# Variants of a minibinder against a Rothia thioesterase

The starting design is an 81-residue minibinder that lays its first strand alongside a strand of its target, a thioesterase from Rothia. All structures and binding effects described here are computed predictions, not measurements.

Target sequence: MNAHQSTANPATSMTGESGLTVQVPPRWGDMDAYGHVNNVAILSLLEEARIAVFGPPPSSGQKPQNLPAPPIPLFETMPDGVQALIAEHGVRYLGQLPYTGEPLEVNVRIEKVSAASVRVGYSIYSPVDHAECVRAFTVLAFWDAPADRLSRLTPSSGSFWRSICRSTLTASR

Starting binder sequence: EDVYFYVYIRISRRGNEIDVDVYDVRPKKPKKKVSDPRDPDFELIFIGSVRARALSQADLLRAIKEALERSGFDPYEIYSN

Predicted starting complex, target first:
Amino acid sequence: MNAHQSTANPATSMTGESGLTVQVPPRWGDMDAYGHVNNVAILSLLEEARIAVFGPPPSSGQKPQNLPAPPIPLFETMPDGVQALIAEHGVRYLGQLPYTGEPLEVNVRIEKVSAASVRVGYSIYSPVDHAECVRAFTVLAFWDAPADRLSRLTPSSGSFWRSICRSTLTASR
Amino acid sequence: EDVYFYVYIRISRRGNEIDVDVYDVRPKKPKKKVSDPRDPDFELIFIGSVRARALSQADLLRAIKEALERSGFDPYEIYSN
């Protein structure tokens, strides 16, 4: 999938309410003893949401065969041998996130593009009352595994990523 | 909006090993609305650190969980209490 699907709803958020919203089903094991999604499970749910929107990041492993085409194929132009590594997470708990078994609404957006990294932002909404319960970010750093160093974005990847991010960053200023 | 609990996680890499450093991010003033954990209006309280081989996302999540558990820190306990 290419960026064509995202042109109907580009990430033009002023407050992080834009981007693409996906449904992420939680697992039974994600529930804590109090009936809420536990803190470690939130990171896994964010990863599922990120993959649903942007596609699988480049890795050293074999690509899964049957993933749907992502609406924003962020990693399609990455060079061979480049890996996406998590450098940072931030997770703000704004309210308890109840576990109901229903899919969770997760908004995913690009907040910043740097020379060798991207900051992805997220909001998770309660399946009960639609309140924003979690606001988070992940910084992905790009690593050239054969060369054992950071991988700077190619001009084509950088231009694509900044076009998605530029409307959001310009509007949020 | 209020922030009940804010966790900041920083991953440093050294070859095939990682250090996972976990911080509780506390506002210096009540009801501070700031997204960047390094904003000077926040205090970073070190919770714990774990060194691991980061061959998978599961290894990373396990390291984060271990750091939180070793500190005796339960984000949902603070959130609900």

Backbone hydrogen bonds join binder Tyr4 and Phe5 to target Tyr93, and binder Val7, Ile9 and Ile11 to target Val91, His89 and Ala87, respectively. The binder's first helix rests against target Val40, Leu43 and Ile86. From the binder's loops, Pro37 meets target Phe137, and Pro75 and Tyr76 meet target Asn39.

1. What happens when the starting binder receives Pro37→Phe in a loop and Leu61→Asp in the first helix? The prediction is about the same, and neither mutation is kept. Phenylalanine lies against target Phe137 as proline does, while aspartate gives up leucine's contact with target Leu43. Binder Tyr4 also trades its backbone bond to target Tyr93 for contact with target Arg92. A gain from one mutation could be masking a loss from the other.

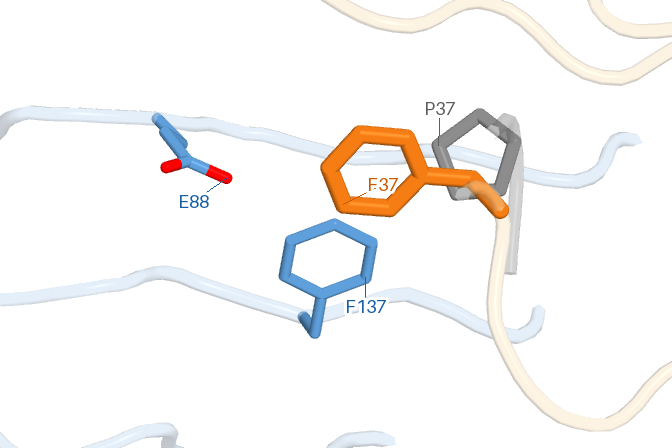
Binder Pro37→Phe near target Glu88 and Phe137, with the old side chain in gray, the new one in orange and target residues in blue. Here and below, any dashes link polar atoms that lie close in one sampled model; a bond that most other predictions lack is treated as absent in the text.

2. How does the binder fare with Ile64→Met in its first helix? It is predicted to bind far better and becomes the best design so far. Isoleucine touches Leu43 on a target helix, whereas methionine reaches Ile86 and His89 in the target's strand region. Binder Ile9 now meets target Leu43, binder Gln57 hydrogen-bonds to the backbone of target Ala84, and binder Lys65 bonds to target Ser44, although binder Arg13 loses its bond to the backbone of target Ile86. The longer, unbranched side chain probably fits this spot better and lets the helix settle against the target.

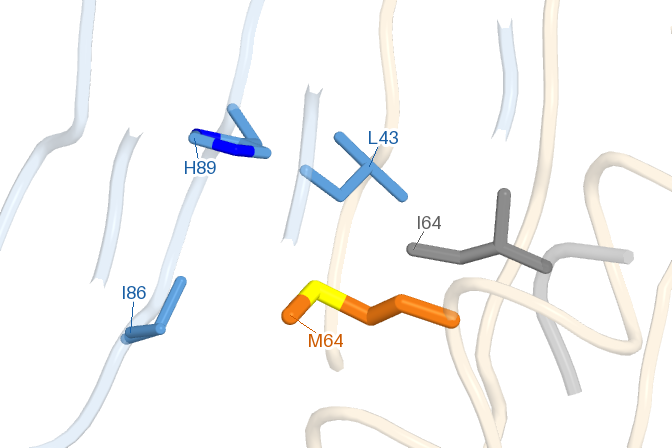
Binder Ile64→Met with target Leu43, Ile86 and His89.

3. With Met64 in place, what does Phe5→Gly do in the binder's first strand? The modelled interface improves, and Gly5 is carried forward. Both residues make the same backbone hydrogen bond with target Tyr93, which requires no side chain. Removing the ring may relieve crowding or let the strand adjust, but the contacts do not reveal the cause.

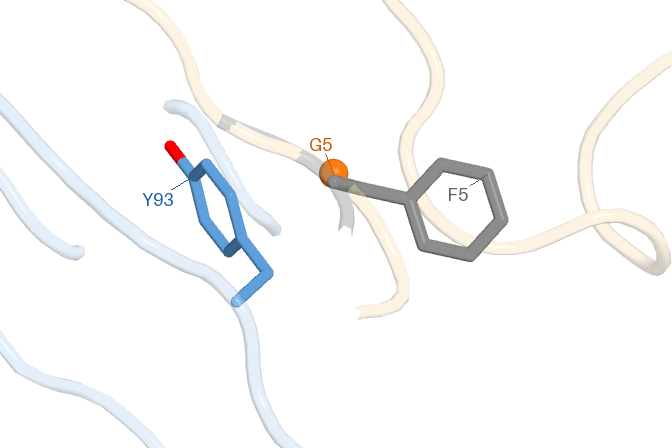
Binder Phe5→Gly beside target Tyr93.

4. Does Asp2→Val, in the binder's opening loop, change the prediction? Hardly, so the best design so far keeps Asp2. The aspartate only grazes target Leu94, and valine finds no lasting partner. This position seems too peripheral for a hydrophobic side chain to become usefully buried.

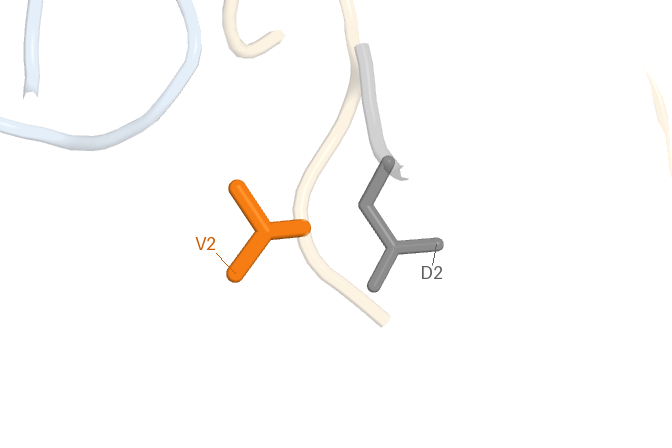
Binder Asp2→Val, with the old binder overlaid on the new pose and no target residue near enough to be drawn.

5. What comes of pairing Ile9→Ser in the binder's first strand with Lys65→Gln in its helix? The design comes out level in the prediction and is set aside. Serine keeps the backbone bond with target His89 but loses isoleucine's hydrophobic contact with target Leu43. Glutamine preserves lysine's contacts with target Val40, Leu43 and Ser44 and adds a hydrogen bond to the Val40 backbone. The gain and loss may offset each other.

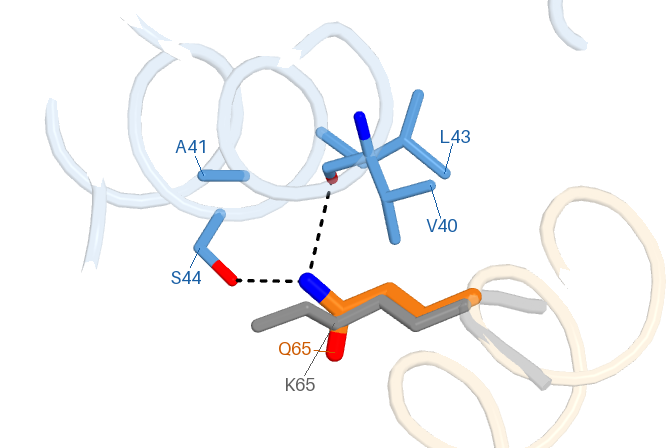
Binder Lys65→Gln among target Val40, Ala41, Leu43 and Ser44.

6. How does the calculation treat Arg38→Tyr in a binder loop? The mutation is neither favored nor disfavored, and Arg38 stays. Its salt bridge with target Glu88 gives way to a glancing touch from tyrosine, while binder Asp36 forms a salt bridge with target Arg119. One charge pair may be standing in for another.

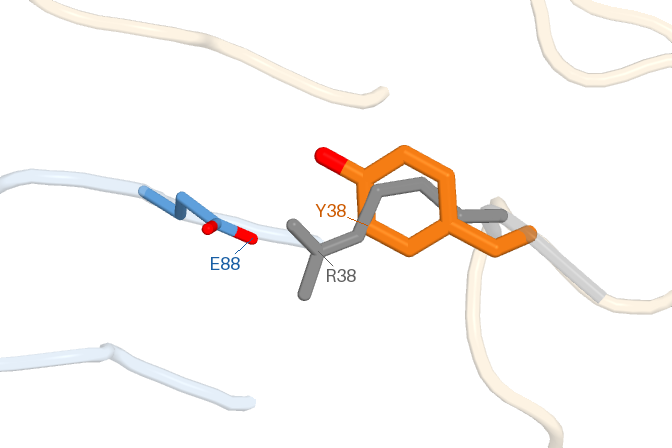
Binder Arg38→Tyr next to target Glu88.

7. What follows when Tyr6→Phe removes a hydroxyl from the binder's first strand? Predicted binding is essentially unchanged, and the mutation is dropped. Either ring covers target Gly90, Val91 and Arg92, suggesting that the hydroxyl contributes little. Elsewhere, the backbone of binder Val34 gains a hydrogen bond to target Arg92, and binder Gln57 loses contact with target Pro57.

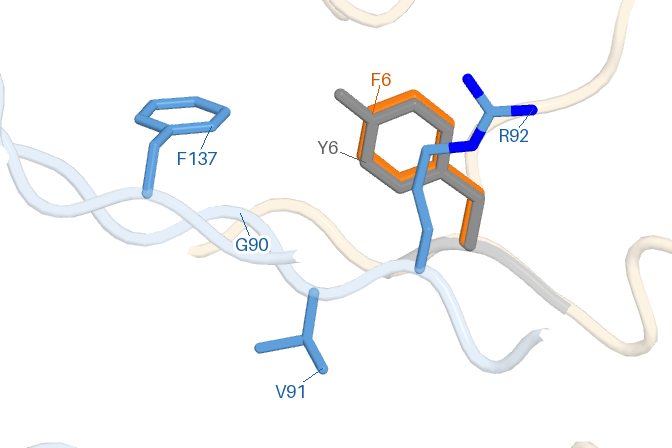
Binder Tyr6→Phe with target Gly90, Val91, Arg92 and Phe137.

8. What if the binder instead takes Tyr6→Asp, together with Asp36→Trp in a loop? This design roughly matches the best design so far in silico and does not replace it. Asp6 gives up target Gly90 and Val91 but forms a salt bridge with target Arg92. Where Asp36 only brushes target Arg119, tryptophan spreads over target Gly90, Val91, Arg92 and Phe137. Its large ring plausibly covers the surface that tyrosine vacates, though the effects of the two mutations cannot be separated.

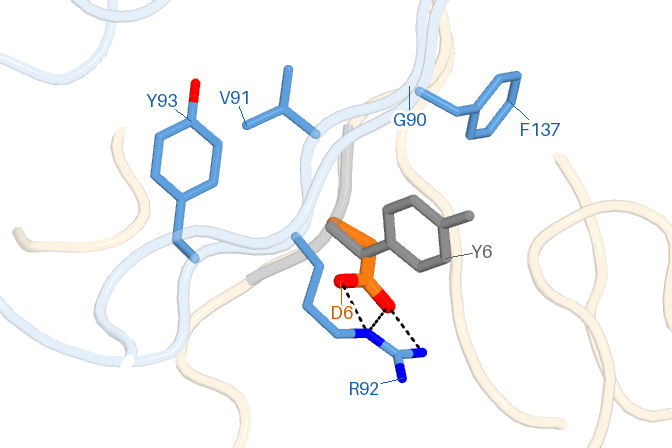
Binder Tyr6→Asp beside target Gly90 through Tyr93 and Phe137.

9. Where does Ser35→Asp, in a binder loop, leave the design? The modelled interface is about as good as before, so Ser35 remains. Serine makes only faint contact with target Arg92, Arg119 and Phe137. Aspartate forms a salt bridge with target Arg119 but also approaches the negatively charged target Glu111, so attraction and repulsion may cancel. The backbone of binder Val34 also gains a bond to target Arg92.

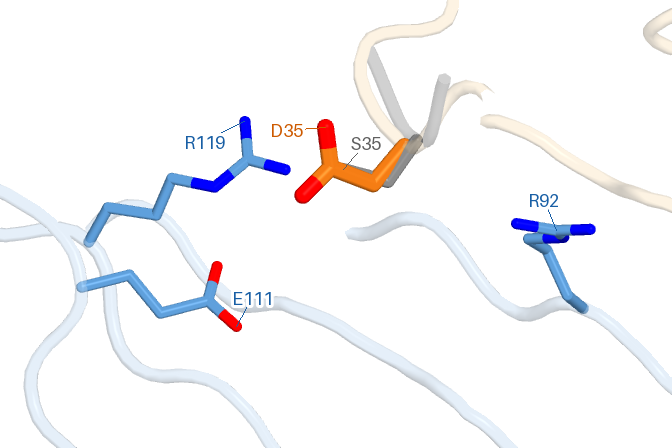
Binder Ser35→Asp among target Arg92, Glu111 and Arg119.

10. How do Ile11→Phe in the binder's first strand and Gln57→Asn in its helix perform together? The calculation shows no real preference, and neither is retained. Phenylalanine repeats isoleucine's contacts with target Ile86 and Ala87, including the backbone bond. Glutamine leans on target Pro57, whereas the shorter asparagine hydrogen-bonds to the backbone of target Ala84 and Ile86 and lies against target Leu85 and Ile86. Binder Met64 gains target Leu43 as binder Ile9 loses it, and binder Arg13 leaves target Leu85, suggesting that much of the change is a redistribution of contacts.

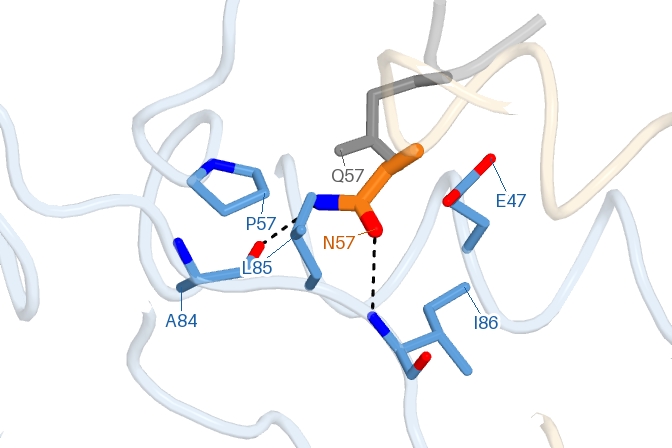
Binder Gln57→Asn with target Glu47, Pro57, Ala84, Leu85 and Ile86.

11. What is the effect of Val7→Met in the binder's first strand with Tyr79→Lys near its C-terminus? The design is predicted to bind about equally well and is not carried forward. Methionine keeps valine's backbone bond and packing with target Val91, so the strand appears to have room for a longer hydrophobic residue. Lysine loses tyrosine's hydrogen bond and contact with target Asp32, and binder Ile9 parts from target Leu43, with no evident net cost.

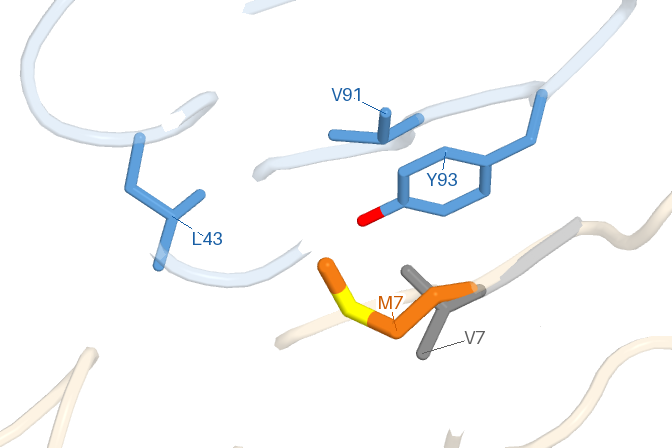
Binder Val7→Met near target Leu43, Val91 and Tyr93.

12. How does the binder's first strand respond to the charged pair Tyr4→Arg and Tyr6→Glu? The prediction barely moves, and both tyrosines stay. Arg4 holds the backbone bond to target Tyr93 and still touches target Tyr93 and Leu94, but no longer Gly95. Glu6 loses target Gly90 and Val91 while forming a salt bridge with target Arg92, which binder Val3 now touches too. Charge pairing may make up for the lost aromatic surface.

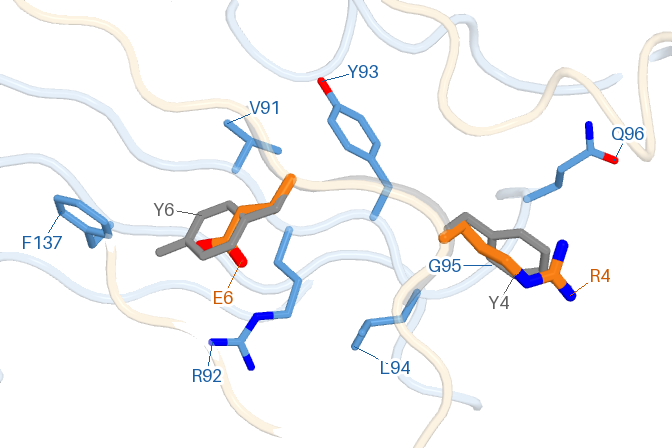
Binder Tyr4→Arg and Tyr6→Glu alongside target Val91 through Gln96 and Phe137.

13. What do Tyr8→Thr in the binder's first strand and Lys32→Glu in a loop produce? They give a near tie in silico, leaving the best design so far unchanged. Tyrosine hydrogen-bonds to target Glu88 and rests against it and target Phe137, while threonine merely skims target Glu88, His89 and Gly90. Binder Val7 also loses its packing against target Val91. A new salt bridge from binder Arg10 to target Glu88 may compensate. Binder position 32 has no stable target contact in either form.

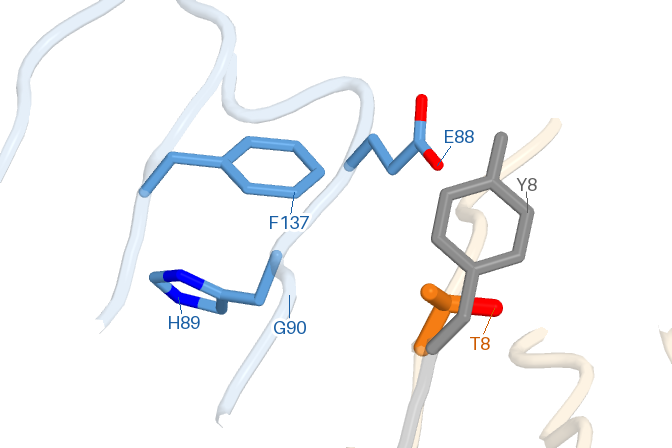
Binder Tyr8→Thr with target Glu88, His89, Gly90 and Phe137.

14. How does the binder fare when Tyr6→Phe is combined with the loop mutation Val34→Asn? It comes out neither ahead nor behind in the prediction, and the pair is dropped. The ring again covers target Gly90, Val91 and Arg92, while asparagine loses valine's slight touch on target Arg92. Binder Pro37 leaves target Phe137, and the salt bridge between binder Arg38 and target Glu88 disappears, which suggests that these loop contacts are dispensable.

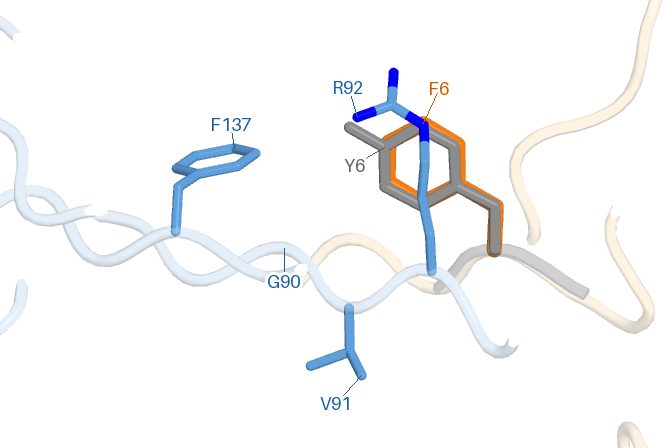
Binder Tyr6→Phe shown against target Gly90, Val91, Arg92 and Phe137.

15. Do the binder loop mutations Val3→Trp and Lys32→Asp shift the outcome? The modelled interface holds steady, and neither is adopted. Tryptophan keeps valine's contact with target Leu94 and extends to target Arg92, while binder position 32 still has no lasting partner. The added contact may be too exposed to contribute much.

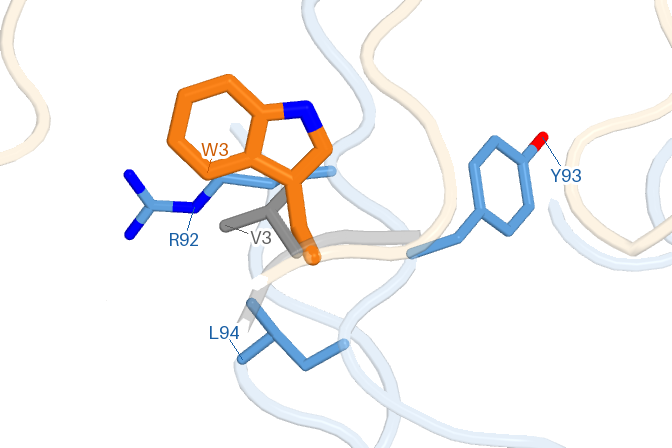
Binder Val3→Trp near target Arg92, Tyr93 and Leu94.

16. What results from Phe42→Ala in the binder's third strand with Leu60→Thr in its first helix? This design outperforms the best design so far in silico, and both mutations are kept. Binder position 42 has no persistent target contact before or after, and threonine meets target Ile86 as leucine does. Elsewhere, binder Val7 gains contact with target Tyr93, binder Asp36 forms a salt bridge with target Arg119, and binder Gln57 hydrogen-bonds to target Arg50, while binder Ile9 loses target Leu43. Smaller side chains may let the binder seat itself differently, but neither mutation can be credited alone.

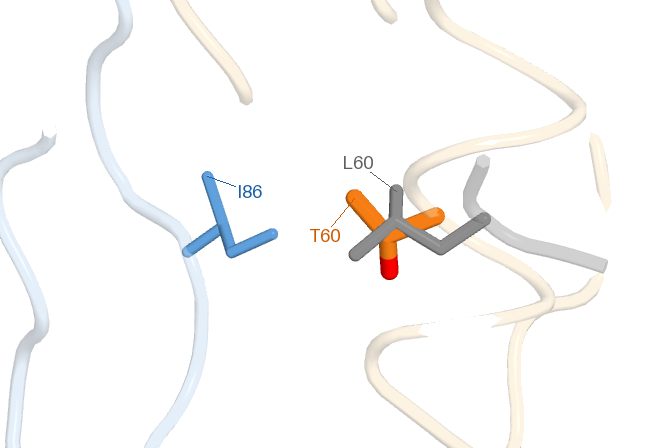
Binder Leu60→Thr beside target Ile86.

The best design overall carries Phe5→Gly, Phe42→Ala, Leu60→Thr and Ile64→Met, and it is predicted to bind far better than the starting design.

Final binder sequence: EDVYGYVYIRISRRGNEIDVDVYDVRPKKPKKKVSDPRDPDAELIFIGSVRARALSQADTLRAMKEALERSGFDPYEIYSN

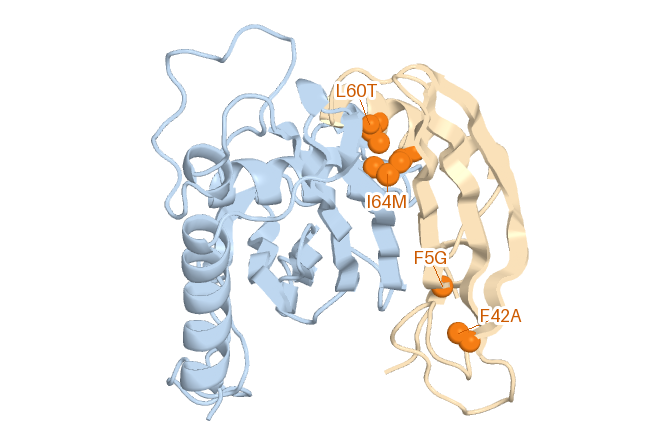
The whole final complex, with the target in pale blue, the binder in pale orange and the side chains that differ from the start as orange spheres.

Against this target, the predictions favor a binder that combines strand pairing with a well-fitted helix. Binder positions 4, 5, 7, 9 and 11 supply the backbone bonds to the target stretch from Ala87 to Tyr93, and these bonds survive varied side chains, with glycine preferred to phenylalanine at position 5. Binder position 6 suits an aromatic ring over target Gly90 to Arg92, though an acid facing Arg92 is tolerated alongside other mutations.

On the binder helix, the clearest preference is for flexible, hydrophobic methionine at position 64, reaching target Ile86 and His89. Around it, Leu61 and Leu68 offer hydrophobic surface to target Leu43, while the long, polar Gln57 and Lys65 provide hydrogen bonds. The smaller Ala42 and Thr60 are favored as a pair. The predictions argue against isoleucine at binder position 64, phenylalanine at 5, and keeping both Phe42 and Leu60. They also give little reason to enlarge the binder's loop residues or add charges there, since designs with such mutations gain contacts without a gain in predicted binding.